Interviewer: The starting design is a nanobody against a TusA family sulfurtransferase from the Terrabacteria group.

Target: MDSQSEIQQQQKSDAQIDLRGTPCPINFVKTKLYLEKMMPGEILEVWLDPGEPIEQVPDSLIVEGYQIEEIKDQSEYFVLKVRCPEMVA

Nanobody: EVQLVESGGGLVQPGGSLRLSCAASGFSFEIYAMSWVRQAPGKGLEWVATIQPVTESTDYVDSVKGRFTISRDNAKKSLYLQMNSLRAEDTAVYYCAKVRSYDYEIISRGQGTLVTVSS

Folding the sequences together gives this model.
Amino acid sequence: MDSQSEIQQQQKSDAQIDLRGTPCPINFVKTKLYLEKMMPGEILEVWLDPGEPIEQVPDSLIVEGYQIEEIKDQSEYFVLKVRCPEMVA
Amino acid sequence: EVQLVESGGGLVQPGGSLRLSCAASGFSFEIYAMSWVRQAPGKGLEWVATIQPVTESTDYVDSVKGRFTISRDNAKKSLYLQMNSLRAEDTAVYYCAKVRSYDYEIISRGQGTLVTVSS
């Protein structure tokens, strides 16, 4: 009786970075640089501050063609999950 | 390319201590979870310990809790295992591994370093 919970939990990060305290656009640039070095299909978990970081970084990644898998509100910060694409632009 | 180079193994008496090191290169060390796994002679791989990249939270197999300490230095791209109160059953080749954060599945591992605990 754990299949659906396990599947949702397996939408999990392969790698993680904490970008709280890092302002825009540096947080976006760092996220993109890590994604470019990761294996296709891997998910990067990014921790972001409320406000401009969570409002702008996901949108900027979407414009660049990345897939946003999940955004979780952790009260004092946000967890963004981004999938590394199969092809690099 | 990913390179993981273990060192610090050797022969030690029961109750002794060793410190293993792992030098990492060729990947973004600081964003991946890292594990130590070991293989006793004639046995399969056994997971020993994992340290997470962001929180640096640690997890250990029950048989080493209180005796072994995993740590990392992201600036030096290095992983460590402090092994205290060693027992004969700790005899194994120890491998440093780059793993997935969520299930500790091995992505890459090194050549290993032999630890022998014997009177």

How does it sit?

Designer: Every structure and outcome here is a computed prediction, untested by experiment. Numbering runs sequentially along each chain, without an antibody scheme.

In the binder's CDR1 loop, I31 lies against the target's A15, I17, Y34 and M38, and its backbone hydrogen-bonds to that of target Q16. Binder S28 and E30 meet Y34 on a target helix, while binder Y32 rests on target A15 and hydrogen-bonds to target E42. In CDR2, P53 touches target Q16, and V54 covers the target's strand residues Q16, I17, D18 and W47. From CDR3, R100 forms a salt bridge with target D14, and Y102 leans on target K12.

Interviewer: What does E30D do in the binder's CDR1?

Designer: The modelled interaction gets weaker. Glutamate lies against target Y34 and hydrogen-bonds to it, whereas the variant has no reliable placement. Aspartate keeps the charge but is one carbon shorter, so reach may matter.

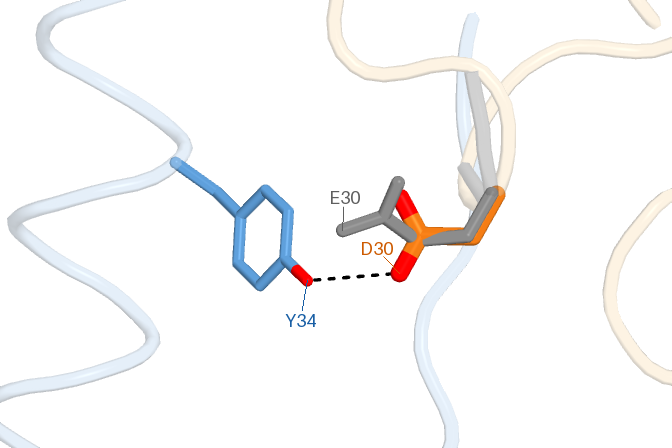
E30D beside target Y34, with the old side chain gray, the new one orange and target residues blue. Throughout, dashed lines are the polar contacts of just the one model drawn; a bond that most other predictions lack is treated as absent in the text.

Interviewer: How about I31V/S101G, in CDR1 and CDR3?

Designer: That comes out far behind in the prediction, with no dependable pose. Valine offers less carbon to the target patch around I17 and M38, while glycine may loosen a loop that only grazes target residues 13 to 16. Either change could be responsible.

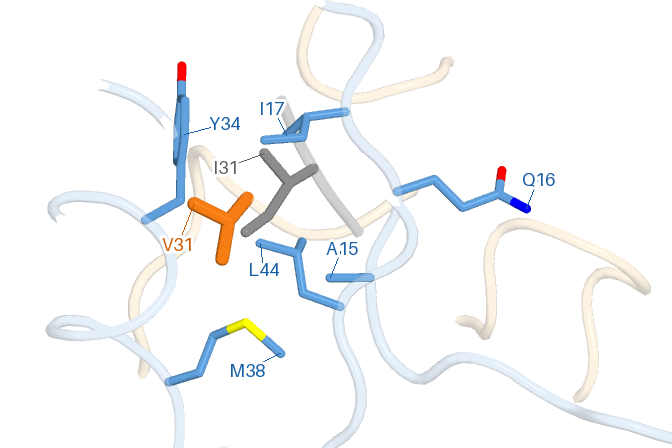
I31V among target A15, Q16, I17, Y34 and M38.

Interviewer: And T55I in CDR2?

Designer: It is predicted to diminish binding greatly. Threonine only brushes target W47, and with isoleucine the binder's position becomes uncertain. So faint an original contact doesn't explain a loss this large.

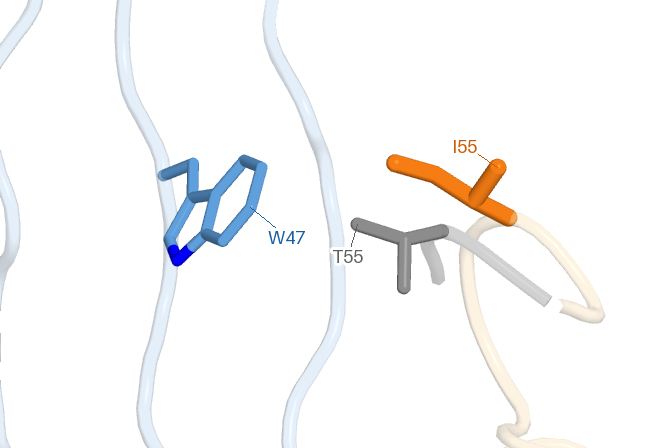
T55I next to target W47.

Interviewer: What happens with P53G in the same loop?

Designer: The modelled interaction gets much weaker. Proline rests against target Q16, and the glycine variant has no settled pose. Removing the ring takes away contact surface and frees the backbone, which may cost CDR2 its shape.

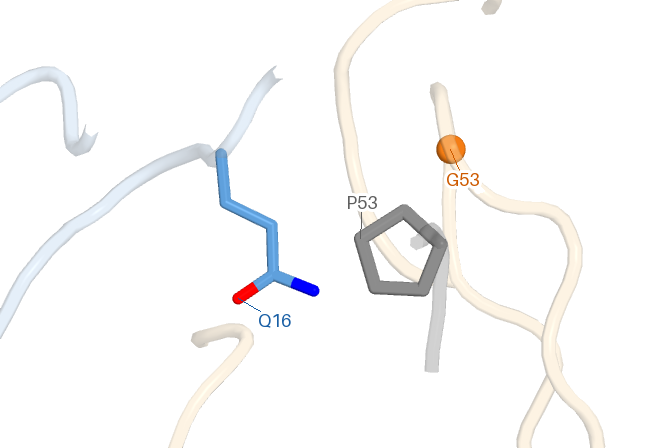
P53G beside target Q16.

Interviewer: How does I31L/S101G fare?

Designer: It falls far behind the parent sequence in the prediction and cannot be placed reliably. Leucine branches differently from isoleucine and might fit poorly between the target's strand and helix, but the accompanying glycine prevents a verdict on leucine alone.

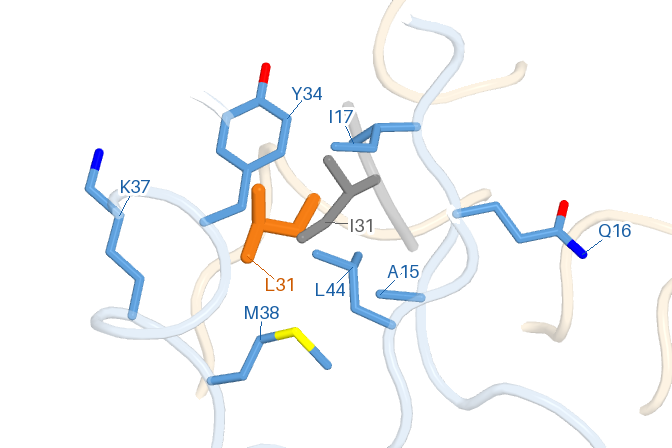
I31L with target A15, I17, Y34, K37 and M38.

Interviewer: What about I31V/R100Y?

Designer: Predicted binding drops sharply, and no clear pose emerges. Valine trims a hydrophobic contact, and tyrosine lacks the positive charge that pairs with target D14. Their effects can't be separated here.

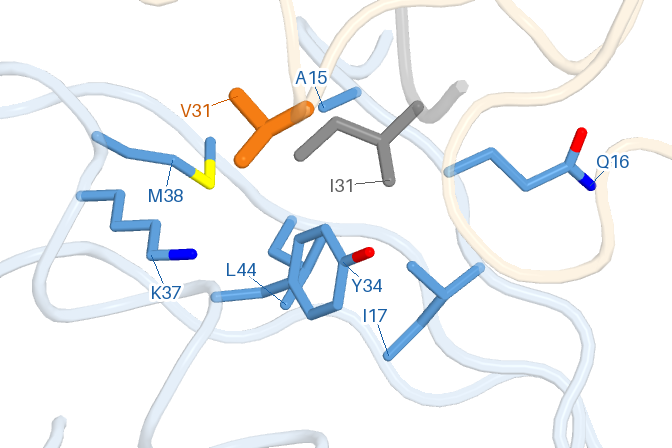
I31V near target A15, I17, Y34, K37 and M38.

Interviewer: And I31Q by itself?

Designer: The modelled interaction is far weaker, with the docking left uncertain. Glutamine brings a polar amide to where isoleucine meets the target's A15, I17, Y34 and M38. That largely nonpolar patch probably offers little compensation for stripping water from an amide.

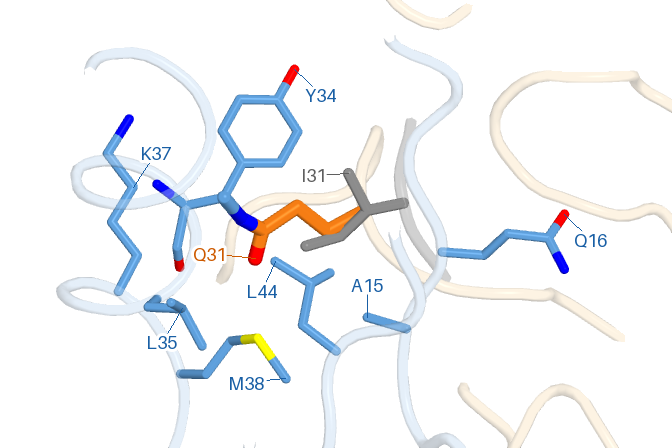
I31Q among target A15, Q16, Y34 and M38.

Interviewer: What comes of I31P/Y102D?

Designer: It comes out behind in the prediction, without a trustworthy pose. Proline reshapes the backbone that pairs with target Q16, and aspartate removes the ring lying on target K12. The contacts don't explain why this pair costs less than I31Q.

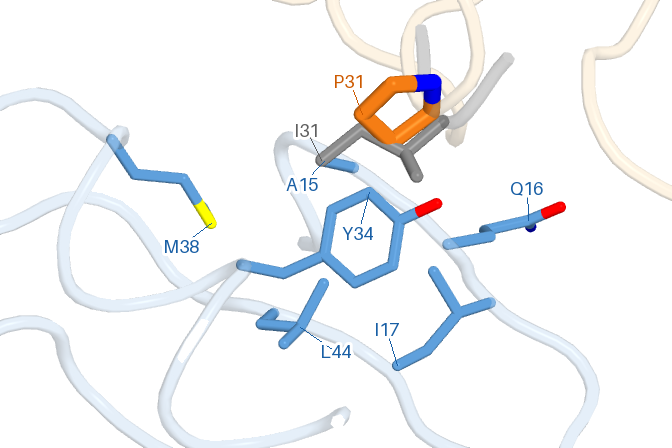
I31P with target A15, Q16, I17, Y34 and M38.

Interviewer: How about S28P/E56Q, in CDR1 and CDR2?

Designer: This is predicted to boost binding, and it becomes the parent sequence. Serine touches only target Y34, while proline reaches target K37 too, plausibly giving the helix more nonpolar surface to lean on. Binder position 56 has no lasting target contact before or after, though this pair alone can't assign credit.

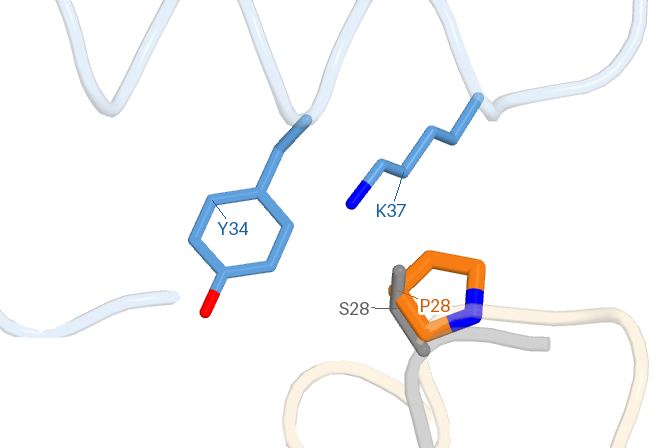
S28P beside target Y34 and K37.

Interviewer: What does F29A do in CDR1?

Designer: The modelled interaction gets stronger, so the change is kept. Neither side chain holds a contact with the target, but a salt bridge appears between binder K98 and target E42. Removing the bulky ring may let the loops settle differently, an indirect effect.

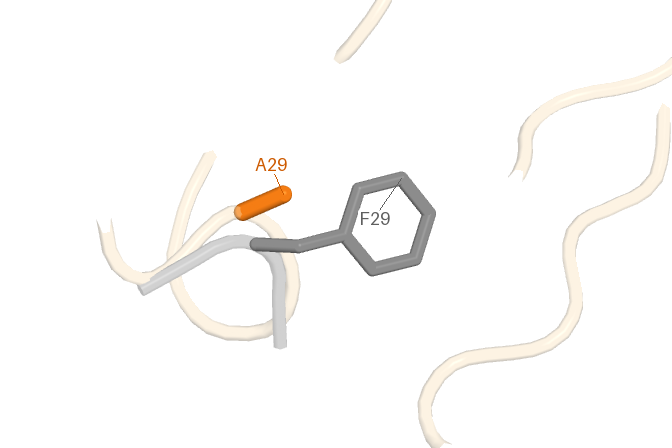
F29A, with no target residue close enough to draw.

Interviewer: And Y32L/Y102F?

Designer: That variant lands far behind in the prediction, its placement unresolved. In the parent sequence, binder Y32 lies against target D14, A15 and E42 and hydrogen-bonds to that glutamate, which leucine's side chain cannot do. Phenylalanine also removes a hydroxyl from the ring at target K12, so neither change is isolated.

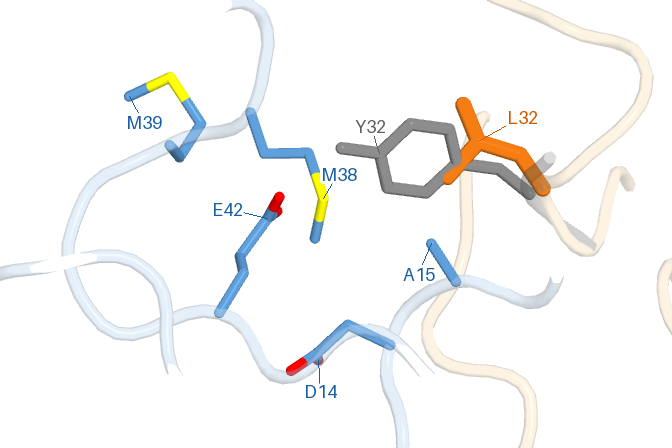
Y32L laid onto the earlier design's pose, with target D14, A15, M38 and E42.

Interviewer: What if P28S restores the serine?

Designer: Predicted binding diminishes. Serine keeps target Y34 but loses target K37, and a regained salt bridge from binder R100 to target D14 doesn't make up the difference. Since binder Q56 is unchanged, this supports a contribution from the proline itself, which stays.

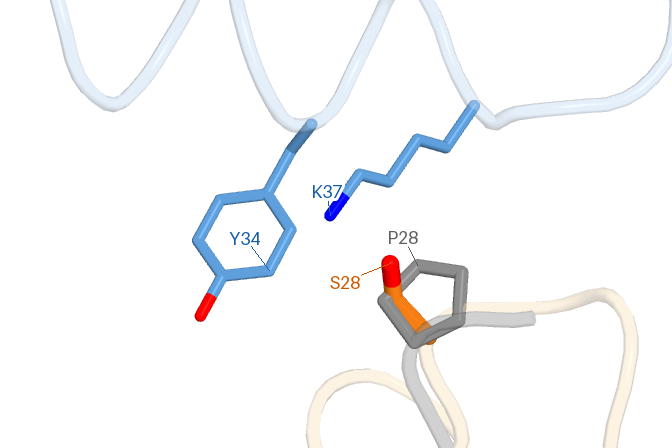
P28S next to target Y34 and K37.

Interviewer: How does I31Y do?

Designer: The modelled interaction weakens greatly, and no convincing pose remains. Tyrosine has plenty of nonpolar surface, but its long, flat side chain may not fit the space isoleucine occupies between target I17, Y34 and M38.

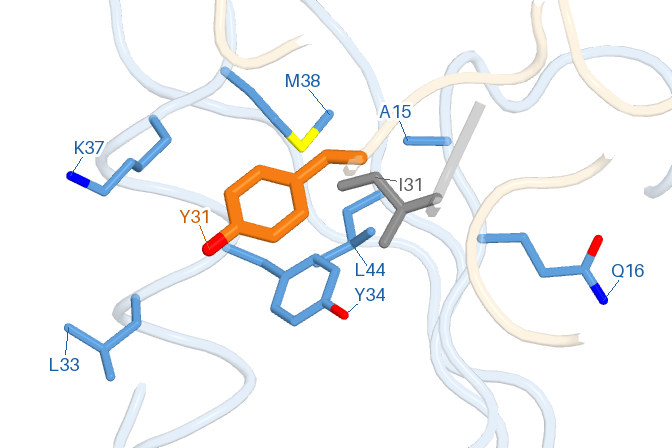
I31Y among target A15, Q16, Y34, K37 and M38.

Interviewer: What about I31R/P53Y?

Designer: It trails the parent sequence by a wide margin in the prediction, with no reliable docking. Arginine brings charge to the hydrophobic patch, and tyrosine replaces the compact proline at target Q16. Both are plausible causes.

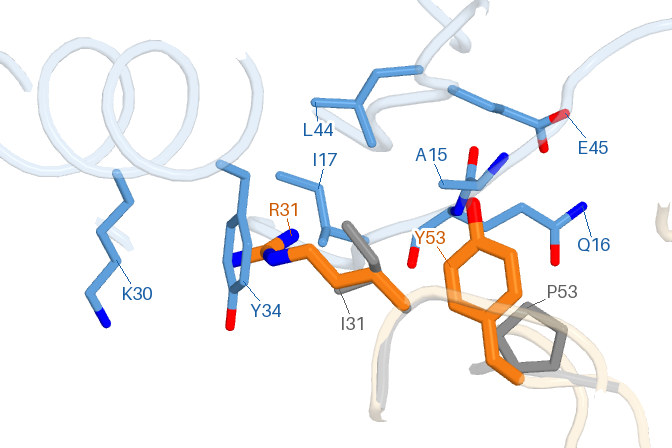
I31R/P53Y laid onto the earlier design's pose, with target A15, Q16, I17, Y34 and E45.

Interviewer: And V54P in CDR2?

Designer: It comes out ahead in the prediction and is carried forward. Proline keeps valine's contacts with target Q16, I17, D18 and W47, and neighboring binder T55 now rests against that tryptophan too. The ring may hold the loop in a shape that suits these strands.

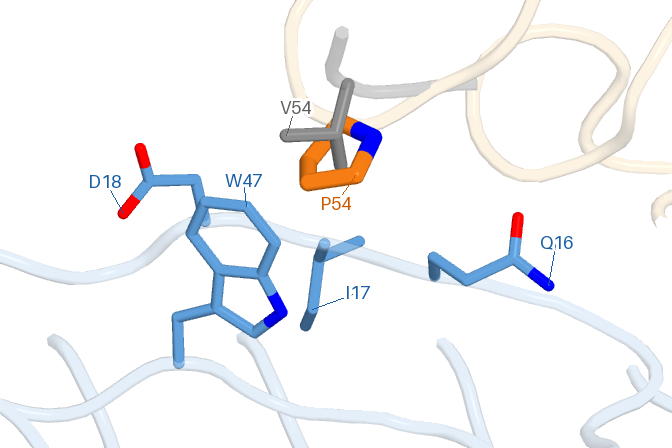
V54P against target Q16, I17, D18 and W47.

Interviewer: What happens with Y32F/P54G?

Designer: The modelled interaction gets much weaker. Phenylalanine touches target D14, A15 and M38 but loses the hydrogen bond to target E42. Glycine keeps no stable hold on the strands, and binder T55 comes off target W47. Both loops give something up.

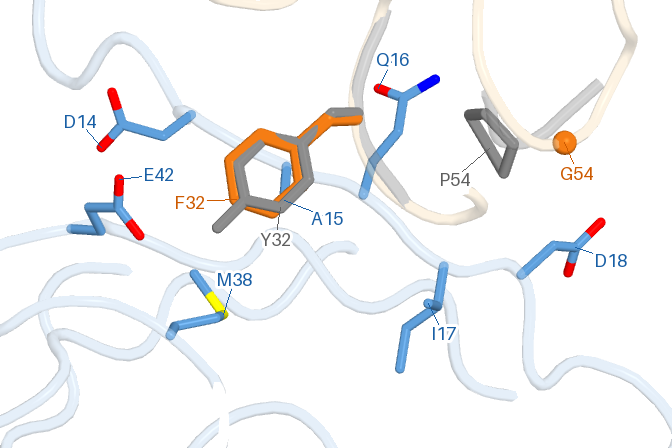
Y32F/P54G with target D14, A15, Q16, I17, D18, M38 and E42.

Interviewer: And Y32F alone?

Designer: It is predicted to diminish binding, though less than the pair. The ring still meets target D14, A15 and E42 and adds target M38, so the missing hydrogen bond is the likely cost. The comparison suggests that P54G does additional harm.

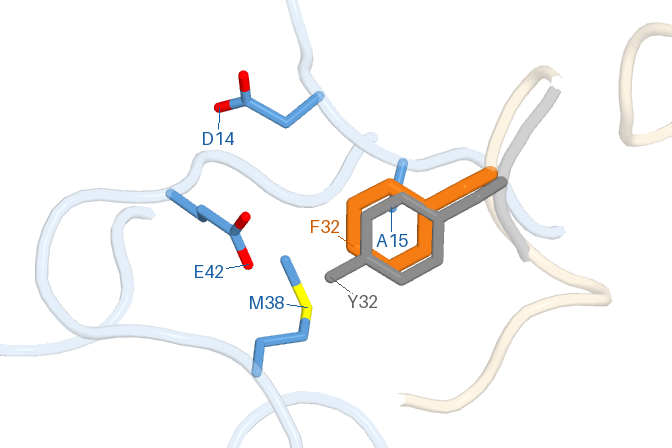
Y32F beside target D14, A15, M38 and E42.

Interviewer: How does P54L fare?

Designer: It comes out far behind in the prediction. Leucine touches the same target residues as proline, Q16, I17, D18 and W47, yet binder T55 loses its contact with the tryptophan. Taken with valine and glycine, this suggests that loop shape matters more here than hydrophobic bulk.

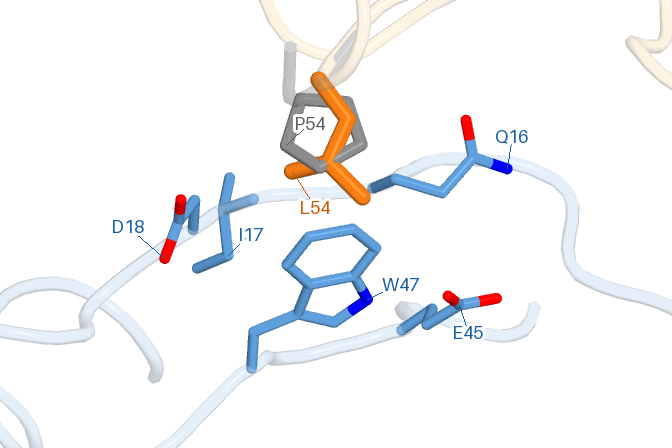
P54L with target Q16, I17, D18, E45 and W47.

Interviewer: Which design is best overall?

Designer: The one carrying S28P/F29A/V54P/E56Q. It is far ahead of the start in the prediction, with a confidently modelled interface.

Its sequence: EVQLVESGGGLVQPGGSLRLSCAASGFPAEIYAMSWVRQAPGKGLEWVATIQPPTQSTDYVDSVKGRFTISRDNAKKSLYLQMNSLRAEDTAVYYCAKVRSYDYEIISRGQGTLVTVSS

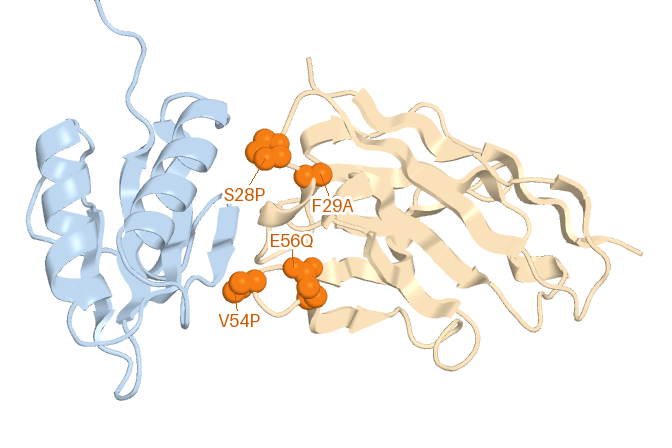
The whole final complex, target pale blue and binder pale orange, with side chains that differ from the start as orange spheres.

Interviewer: So what does this target want from a binder?

Designer: The predictions favor isoleucine at binder position 31, filling the target's A15, I17, Y34 and M38 patch while its backbone pairs with target Q16. Around it they favor tyrosine at 32, with its hydroxyl for target E42, glutamate at 30 to reach target Y34, and proline at 28 against the helix. Alanine does better than phenylalanine at 29.

In CDR2 they favor prolines at 53 and 54 along the target's strands, with threonine at 55 on target W47; the value of binder Q56 alone is unknown. In CDR3, K98 pairs with target E42, S101 hydrogen-bonds to target Q16 and Y102 rests on target K12, though no variant tests these singly.

They argue against glutamine or tyrosine at binder position 31, shortening 30, removing the hydroxyl at 32, glycine in place of the CDR2 prolines, and leucine at 54 or isoleucine at 55.